# Minibinder substitutions against a putative pre-16S rRNA nuclease

The target is a putative pre-16S rRNA nuclease from Peptoniphilus.

Target sequence: MNRFLGLDVGDKYIGVSISDTTCTIASNLVTIRRTSNDKAYEEIEGILNDYNIGTVVVGVPINMDGSDTVMSKRIRKFARKLTPKFGVEVIFQDERFTSIEAERTLIQSNVRRENRKKYIDQLAASIILQTYIDRMNNDND

Starting minibinder sequence: DNSEEILKFFIRSQRIQLEIFKKFDEIEEKNKNNPKKAKKEFKKGAKEFEKDMKEILKIIKKMAKKGDPDEITKAIIKLIESQIKAAKKLQ

Predicted structure:
């Protein structure tokens, strides 16, 4: 029974969320500081092994018309390496419906509180993962 | 300002909820050969999680009543409501 991992990939930080073993409930886990790509992959590998993760859900901040942004292209490039590196499935979650709230939050909190940024990244990762889980379940309706 | 306190409270409360996720692992291992008992124990864990998240939501809503909730607080509330709904589906 594999868990889902959720990632909010930013330039400085990666917010990490995790599901329960039934892949129903998402919760925040940790924030990874991106000192380098190699170190970020190493930290992700540790989490994947510690929790027996088979699927990684990665948020992509695409344009409202569905086209990629510069940031979403960078995120896809980073995340696509997870499969050949670690043998996990990568799923991209469209952030247009969830990231509007999270991105507005990040814009509003672009002031002077380093701890706040760290916690917001974990919140965003949980929203990404729970939205994917909810959408997957509701699509069966 | 209230939103930073709410965010800190939410993040710290989620650490407690990881203990319930660990119980899900134990339930699966302990009951490999008894899926009916495993389902019963998962249902109990889901009820505990739902109860805890409802309490957390109540506290957060009280904290937010002292001012207009900002977008962070609205996002936290929406996430908790989704988590509660998800836990009900496990029951």
């Amino acid at each position: 029974m594999n868990r889902f991992l959720g990632l909010d990939v930013g330039d400085k930080y990666i917010g990490v969320s995790i599901s329960d073993t039934t892949c129903t409930i998402a919760s925040n886990l940790v924030t990874i500081r991106r000192t380098s790509n190699d170190k970020a992959y190493e930290e992700i590998e540790g989490i994947l092994n510690d929790y027996n993760i088979g699927t990684v859900v990665v948020g992509v901040p695409i344009n409202m018309d569905g086209s990629d942004t510069v940031m979403s292209k960078r995120i896809r490039k980073f995340a696509r390496k997870l499969t050949p590196k670690f043998g996990v499935e990568v799923i991209f979650q469209d952030e247009r419906f969830t990231s509007i709230e999270a991105e507005r939050t990040l814009i509003q909190s672009n002031v002077r509180r380093e701890n706040r940024k760290k916690y917001i990244d974990q919140l965003a990762a949980s929203i990404i993962l729970q939205t994917y889980i909810d959408r997957m379940n509701n699509d069966n309706d | 300002d209230n939103s930073e306190e709410i965010l800190k409270f939410f993040i710290r409360s989620q650490r407690i909820q990881l203990e319930i996720f660990k119980k899900f692992d134990e339930i699966e291992e302990k009951n490999k050969n008894n899926p009916k008992k495993a389902k019963k124990e998962f249902k109990k864990g889901a009820k505990e999680f739902e109860k805890d998240m409802k309490e957390i939501l109540k506290i957060i809503k009280k904290m937010a009543k002292k001012g207009d909730p900002d977008e962070i607080t609205k996002a936290i509330i929406k996430l908790i409501e989704s988590q509660i709904k998800a836990a009900k589906k496990l029951q």

Every structure and outcome here is a computed prediction, and none rests on a binding measurement.

## 1. A86G/L90I

The A86G/L90I mutant's predicted binding parallels that of the template, the leading design at each step and here the starting sequence. On the binder's third helix, Ala86 rests against target Thr24, which glycine only grazes. Ile90 keeps the leucine's contacts with target Thr24 and Ile25 but not Thr22. This target loop appears to tolerate some trimming. The template is unchanged.

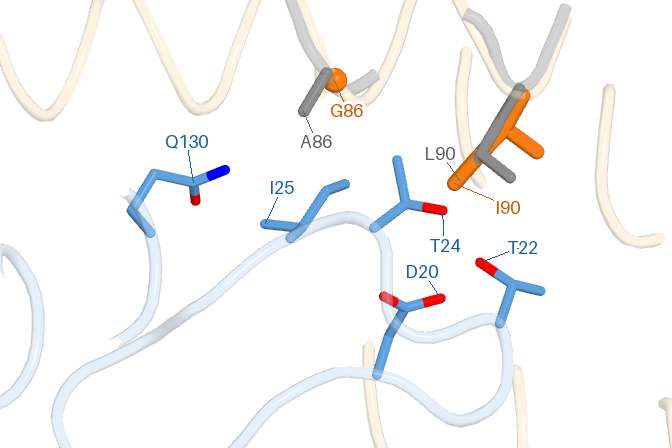
L90I and A86G near target Thr22, Thr24 and Ile25, with old side chains gray, new ones orange and target residues blue. These views use one predicted model apiece and draw its polar contacts as dashes; the text goes by what most predictions agree on, which may be fewer bonds.

## 2. D70N/I72V

The predicted effect of D70N/I72V on binding is neutral. Replacing the binder's loop residue Asp70 with uncharged asparagine removes a salt bridge to target Arg116, which therefore seems dispensable. On helix 3, Val72 preserves the hydrophobic contact with target Ile120 and also meets Glu103. Neither substitution is kept.

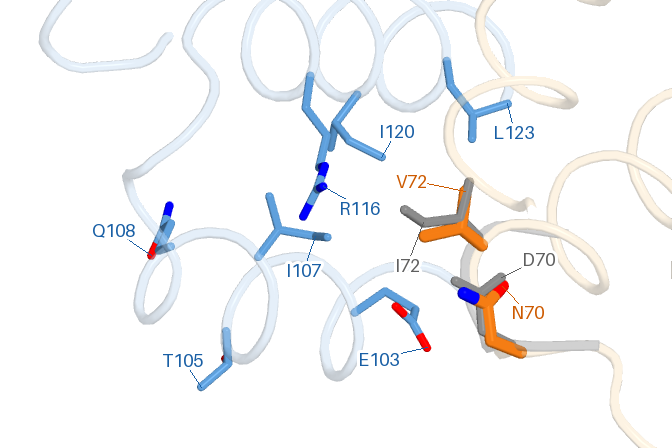
I72V and D70N with target Glu103, Arg116 and Ile120.

## 3. Q14L/F49H

Q14L/F49H is predicted to reduce binding sharply. In the template, Gln14 on helix 1 hydrogen-bonds to target Ser27, and Phe49 on helix 2 lies against target Ile25. Leucine cannot make that bond, and histidine is a more polar partner for isoleucine. Either could matter, but the mutant cannot be placed reliably on the target, and it is discarded.

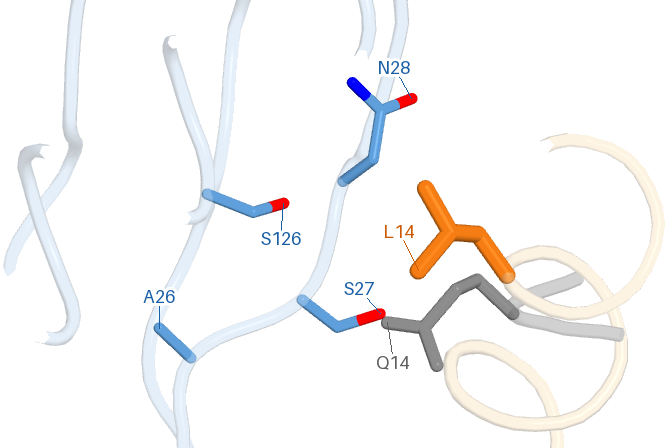
Q14L beside target Ala26, Ser27, Asn28 and Ser126.

## 4. F10M/E71D

With F10M/E71D applied, binding should weaken greatly. Phe10 on binder helix 1 covers target Leu123, whereas flexible methionine hardly reaches it. Binder Glu71 has no persistent partner, but Asp71 sits against target Glu103 and Leu106, bringing two negative charges together. Lost hydrophobic cover and repulsion are both plausible causes. The template stays.

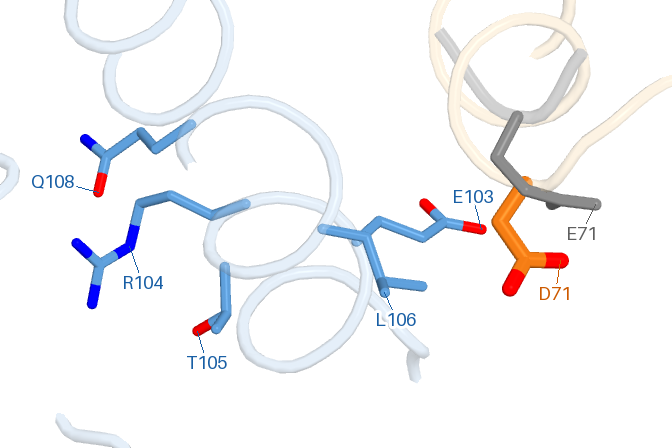
E71D near target Glu103 and Leu106.

## 5. L7Q/S82D

The L7Q/S82D mutant is predicted to underperform the template. Leu7 on binder helix 1 touches target Tyr119 and Ile120, while polar glutamine retains only Tyr119. On helix 3, Asp82 puts a negative charge near target Asp134, which the neutral serine merely brushes. Both changes look ill matched to their surroundings, and neither is kept.

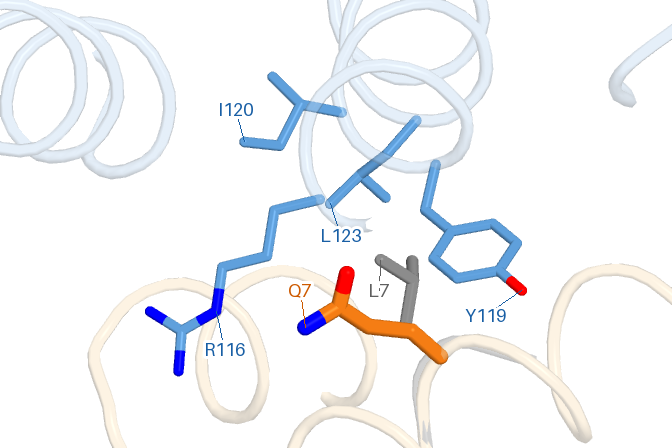
L7Q with target Arg116, Tyr119, Ile120 and Leu123.

## 6. I20L/L90I

The computed effect of I20L/L90I on binding is favorable. On helix 1, Leu20 makes glancing contact with target Ile25, where the isoleucine has no regular partner. Ile90 again holds target Thr24 and Ile25, and binder Phe42 takes over the contact with Thr22. The binder's Gln14 loses its hydrogen bond to target Ser27, evidently an affordable loss.

L90I also appears in the neutral mutant 1, so I20L may supply the gain, or A86G may have masked a benefit there. This mutant becomes the template.

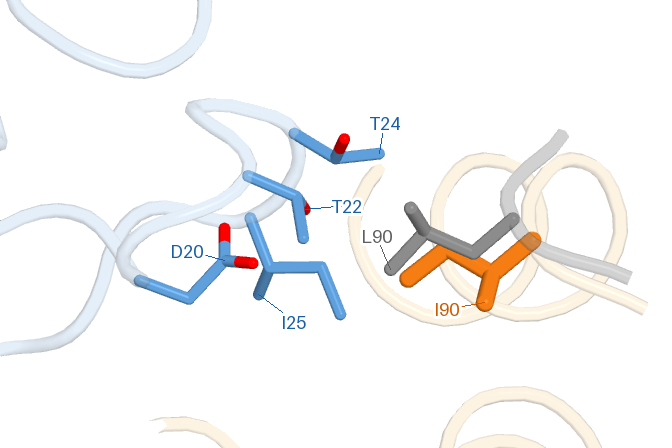
L90I beside target Asp20, Thr22, Thr24 and Ile25.

## 7. L18N/I72L

L18N/I72L is expected to reduce binding. Leu18 on binder helix 1 makes a hydrophobic contact with target Leu29, which asparagine trades for a faint touch on Ser27. Binder Ile72 spans target Glu103, Ile107 and Ile120, but Leu72 meets only Ile107. Binder Glu71 also ends up near the like-charged target Glu103. The cost cannot be assigned to one substitution, and the template stands.

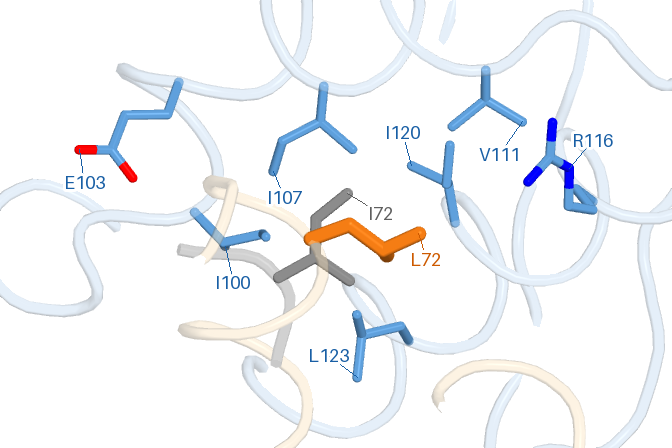
I72L among target Glu103, Ile107 and Ile120.

## 8. I72K/Q83R

Under I72K/Q83R, the hold on the target should weaken severely. Lys72 brings a charge to a binder position facing target Ile107 and Ile120. Arg83 replaces a helix 3 glutamine that lies along target Ile25 and hydrogen-bonds to the Ala26 backbone. Long, charged side chains may fit poorly at either site, though no dependable bound structure emerges to show it. The mutant is dropped.

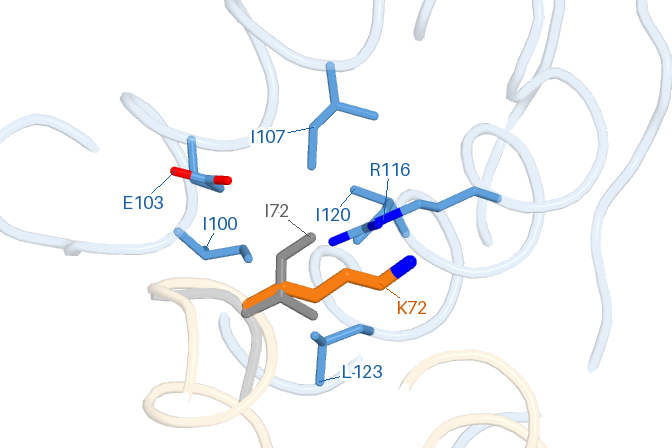
I72K, laid onto the earlier design's pose, with target Glu103, Ile107 and Ile120.

## 9. E71R/A86N

Predicted binding of the E71R/A86N mutant falls short of the template's. On helix 3, Arg71 settles against target Ser99 and Glu103, which the glutamate only skims. Asn86 keeps the alanine's contact with target Thr24 and adds hydrogen bonds to its backbone and to Asp134.

Meanwhile binder Gln14, Leu18 and Leu79 lose contact with target Asn28, Leu29 and Ile127, respectively. The new polar bonds may not repay that lost packing. Neither substitution is kept.

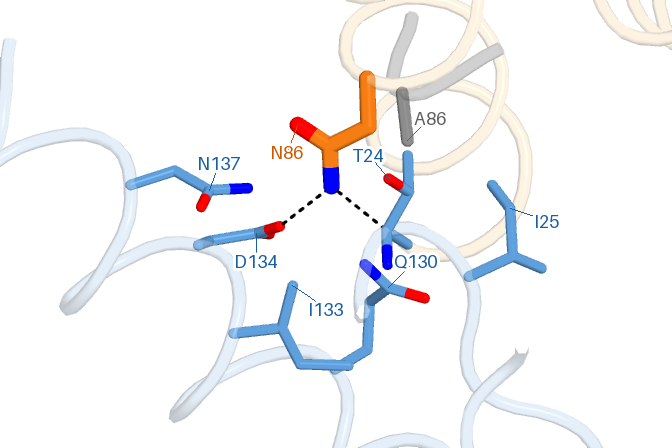
A86N near target Thr24, Gln130 and Asp134.

## 10. L7V/F24Y

The modelled effect of L7V/F24Y on binding is strongly detrimental. Binder Leu7 now reaches target Tyr119, Ile120 and Leu123, but the shorter valine meets only Tyr119, as glutamine does in mutant 5. This suggests that the position needs reach as well as hydrophobicity.

Tyr24 on helix 1 keeps the phenylalanine's contact with target Asp20, yet binder Glu28 and Phe42 let go of target Thr21 and Thr22, so F24Y may share the cost. The template stays.

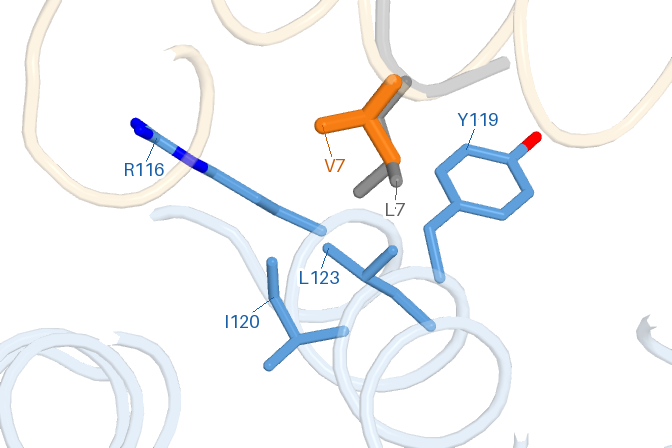
L7V facing target Tyr119, Ile120 and Leu123.

## 11. L18F/L79R

L18F/L79R is predicted to cut binding drastically. Leu79 on binder helix 3 nestles against target Ser126, Ile127 and Gln130, where arginine would probably have to bury its charge. Phe18 adds bulk where the binder's leucine meets target Leu29. The mutant has no trustworthy placement on the target, so these explanations remain tentative. It is discarded.

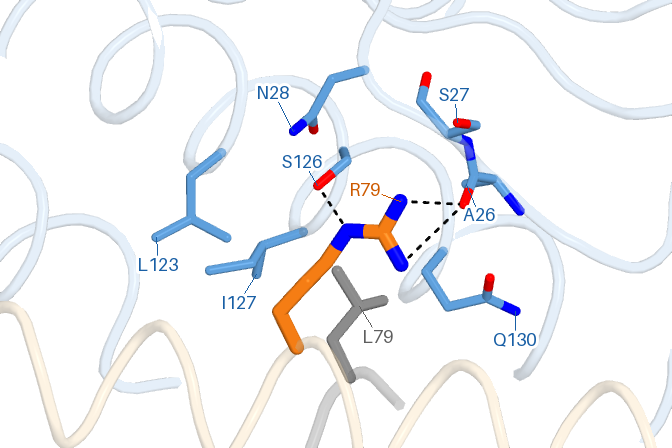
L79R with target Ser126, Ile127 and Gln130.

## 12. F49L/Q83D

When F49L/Q83D is applied, binding should weaken. Binder Phe49 and Gln83 both press against target Ile25, and their smaller replacements scarcely reach it. Asp83 also loses the hydrogen bond to the target's Ala26 backbone; unlike glutamine, it has no side-chain amide to act as a donor. Binder Gln14 gains hydrogen bonds to target Ser27 and Ser126, apparently without compensating. The template is retained.

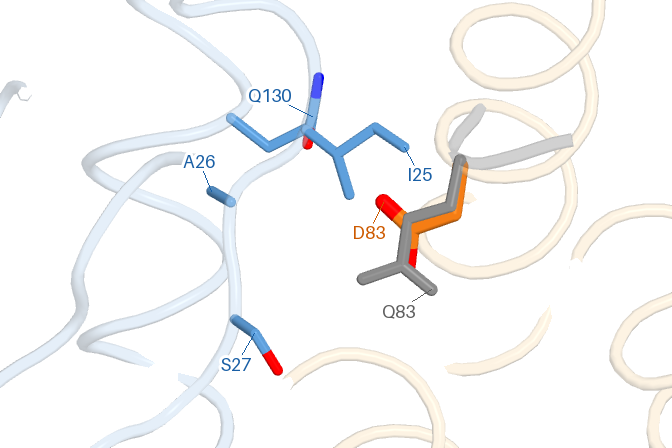
Q83D beside target Ile25, Ala26 and Gln130.

## 13. I72L/K89R

The I72L/K89R mutant is predicted to outperform the template. Near the end of helix 3, Lys89 only brushes target Asn138, whereas Arg89 lies against Asn137. Leu72 again narrows its contacts to target Ile107. On helix 1, binder Glu4 gains contact with target Val111, a hydrogen bond to the Arg112 backbone and a salt bridge to Arg116.

Leu72 is thus compatible with improvement, which points toward L18N as the problem in mutant 7, although the Leu18 contact with target Leu29 disappears here too. Both substitutions enter the template, and their shares of the gain are unresolved.

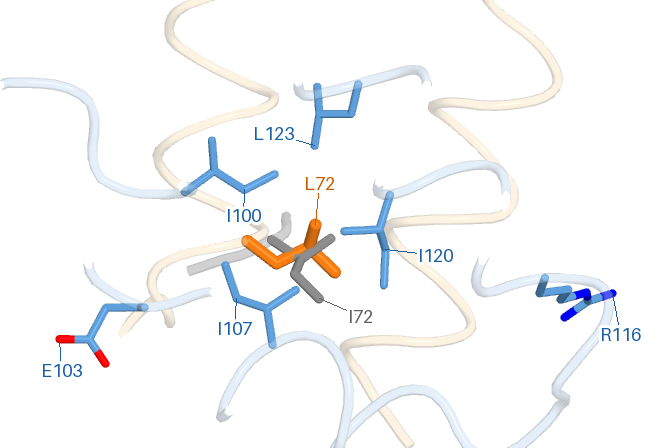
I72L with target Ile100, Glu103, Ile107 and Ile120.

## 14. I11F/Q17V

The predicted effect of I11F/Q17V on binding is severely detrimental. Both positions lie on helix 1. Phe11 meets target Tyr119 just as isoleucine does, while Val17 touches target Ser27 without the glutamine's hydrogen bond. Binder Glu4 loses its contacts with target Val111 and Arg112, and binder Leu7 also leaves Val111. The larger ring may displace that end of the helix, but the contacts do not establish this. Neither substitution is kept.

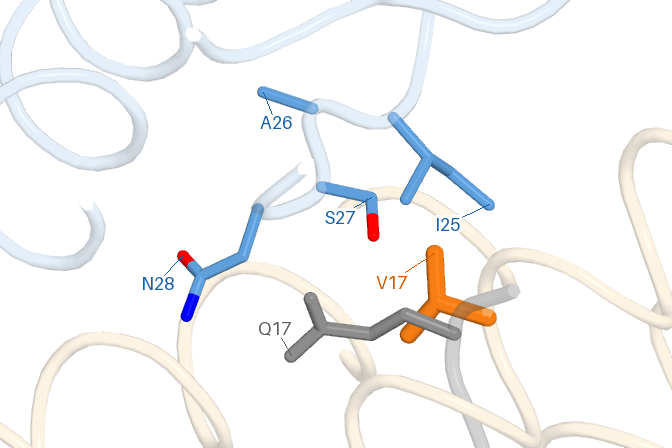
Q17V beside target Ala26, Ser27 and Asn28.

## 15. Q17T/E19D

Q17T/E19D is expected to boost binding. Binder Thr17 stays against target Ser27 without the glutamine's hydrogen bond, and neighboring Leu18 now joins it there. Binder position 19 has no lasting target contact as either glutamate or aspartate. The contacts do not clearly explain the gain.

The Ser27 bond and the Val111 contacts are lost both here and in mutant 14, so their loss alone is unlikely to explain that result. I11F or valine's lack of a hydroxyl remain candidates. This mutant becomes the template.

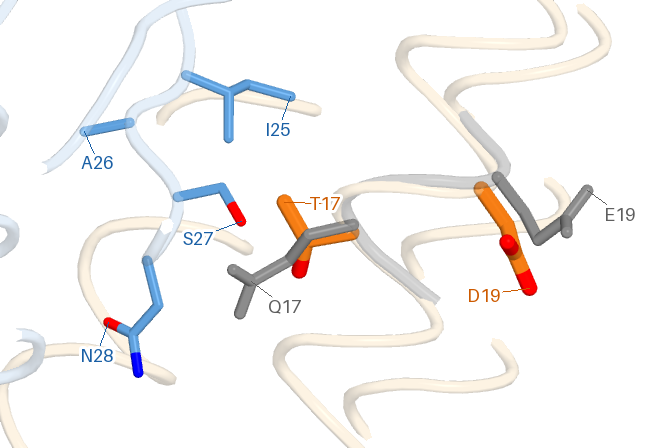
Q17T and E19D, shown with target Ile25, Ala26, Ser27 and Asn28.

## 16. L79Q/R89E

With L79Q/R89E in place, binding should weaken greatly. Binder Leu79 lies across target Leu123, Ser126, Ile127 and Gln130. Glutamine keeps Leu123 and hydrogen-bonds to Asn28 and Ser126, but gives up Ile127 and Gln130. Binder Arg89 forms a salt bridge with target Asp134 in this template, and glutamate loses both that and the Asn137 contact. Poorer hydrophobic fit and charge reversal could each contribute. The template stands.

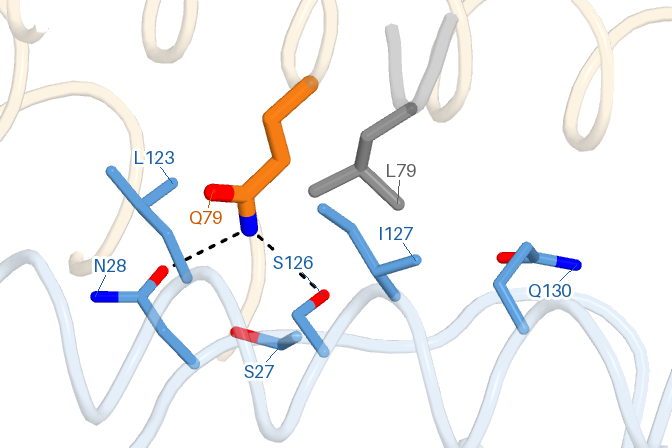
L79Q among target Asn28, Leu123, Ser126 and Ile127.

## 17. F10L/F21I

The F10L/F21I mutant is computed to bind less well than the template. Binder Leu10 preserves the contact with target Leu123. The larger change is further along helix 1, where Phe21 spreads over target Ile18, Ser19, Asp20, Ile25, Ala26 and Ser27, while isoleucine reaches only Asp20 and Ser27. Losing the broad ring is the likelier cause, although binder Glu4 also loses its salt bridge to target Arg116. The mutant is set aside.

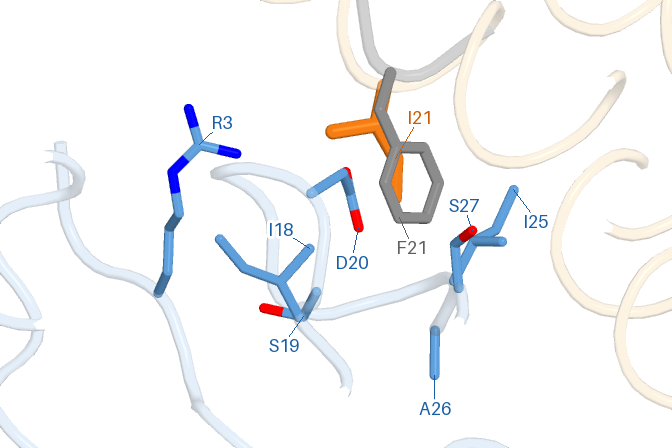
F21I with target Ile18, Ser19, Asp20, Ile25, Ala26 and Ser27.

## 18. K8T/F21R

The predicted effect of K8T/F21R on binding is detrimental. On helix 1, Thr8 removes the lysine's like-charge approach to target Arg116, along with the contact itself. Binder Arg21 touches target Ile18 and Asp20 and hydrogen-bonds to Ser27, but it abandons Ser19, Ile25 and Ala26 and brings its charge near Arg3. As in mutant 17, reduced coverage of this surface is a plausible cause. The template is unchanged.

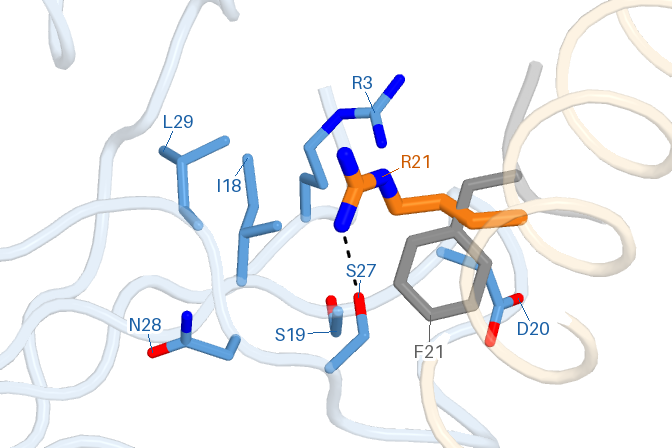
F21R near target Arg3, Ile18, Asp20 and Ser27.

## The resulting design

The best design overall is mutant 15, which carries Q17T/E19D/I20L/I72L/K89R/L90I. It is predicted to bind far better than the starting design, with a confidently modelled interface.

Final sequence: DNSEEILKFFIRSQRITLDLFKKFDEIEEKNKNNPKKAKKEFKKGAKEFEKDMKEILKIIKKMAKKGDPDELTKAIIKLIESQIKAAKRIQ

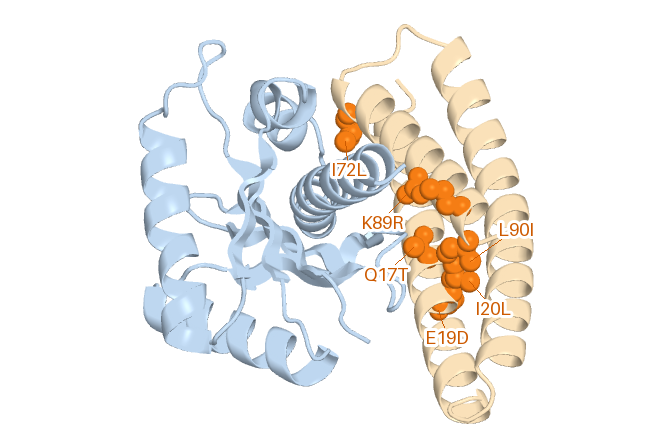
The whole final complex, with the target pale blue, the binder pale orange and side chains that differ from the start as orange spheres.

## What this target wants from a binder

Because substitutions come in pairs, preferences at single positions are inferences. The predictions favor hydrophobic coverage of two target surfaces. On the strands and loop from target Ile18 to Asn28, they favor a broad aromatic ring at binder position 21, with Phe49 and Ile90 against target Ile25 and a small Ala86 against Thr24. On the target helix spanning Tyr119 to Gln130, they favor binder Leu7, Phe10, Ile11, Ile76 and especially Leu79. Binder position 72, near target Ile107 and Ile120, appears to accept valine, isoleucine or leucine.

The favored polar contacts are binder Gln83 and Gln14 with the backbones of target Ala26 and Asn28, respectively, and compact Thr17 beside target Ser27. Around the edges, binder Glu4, Asp25 and Arg89 pair with the opposite charges of target Arg116, Arg3 and Asp134.

The predictions argue against shrinking binder residues 7, 21 or 49, putting charges at 21, 72, 79 or 83, and placing acids near target Glu103 or Asp134. They also disfavor giving up packing for hydrogen bonds: several mutants add such bonds and still fare worse, while two of the improved ones lose a bond to target Ser27.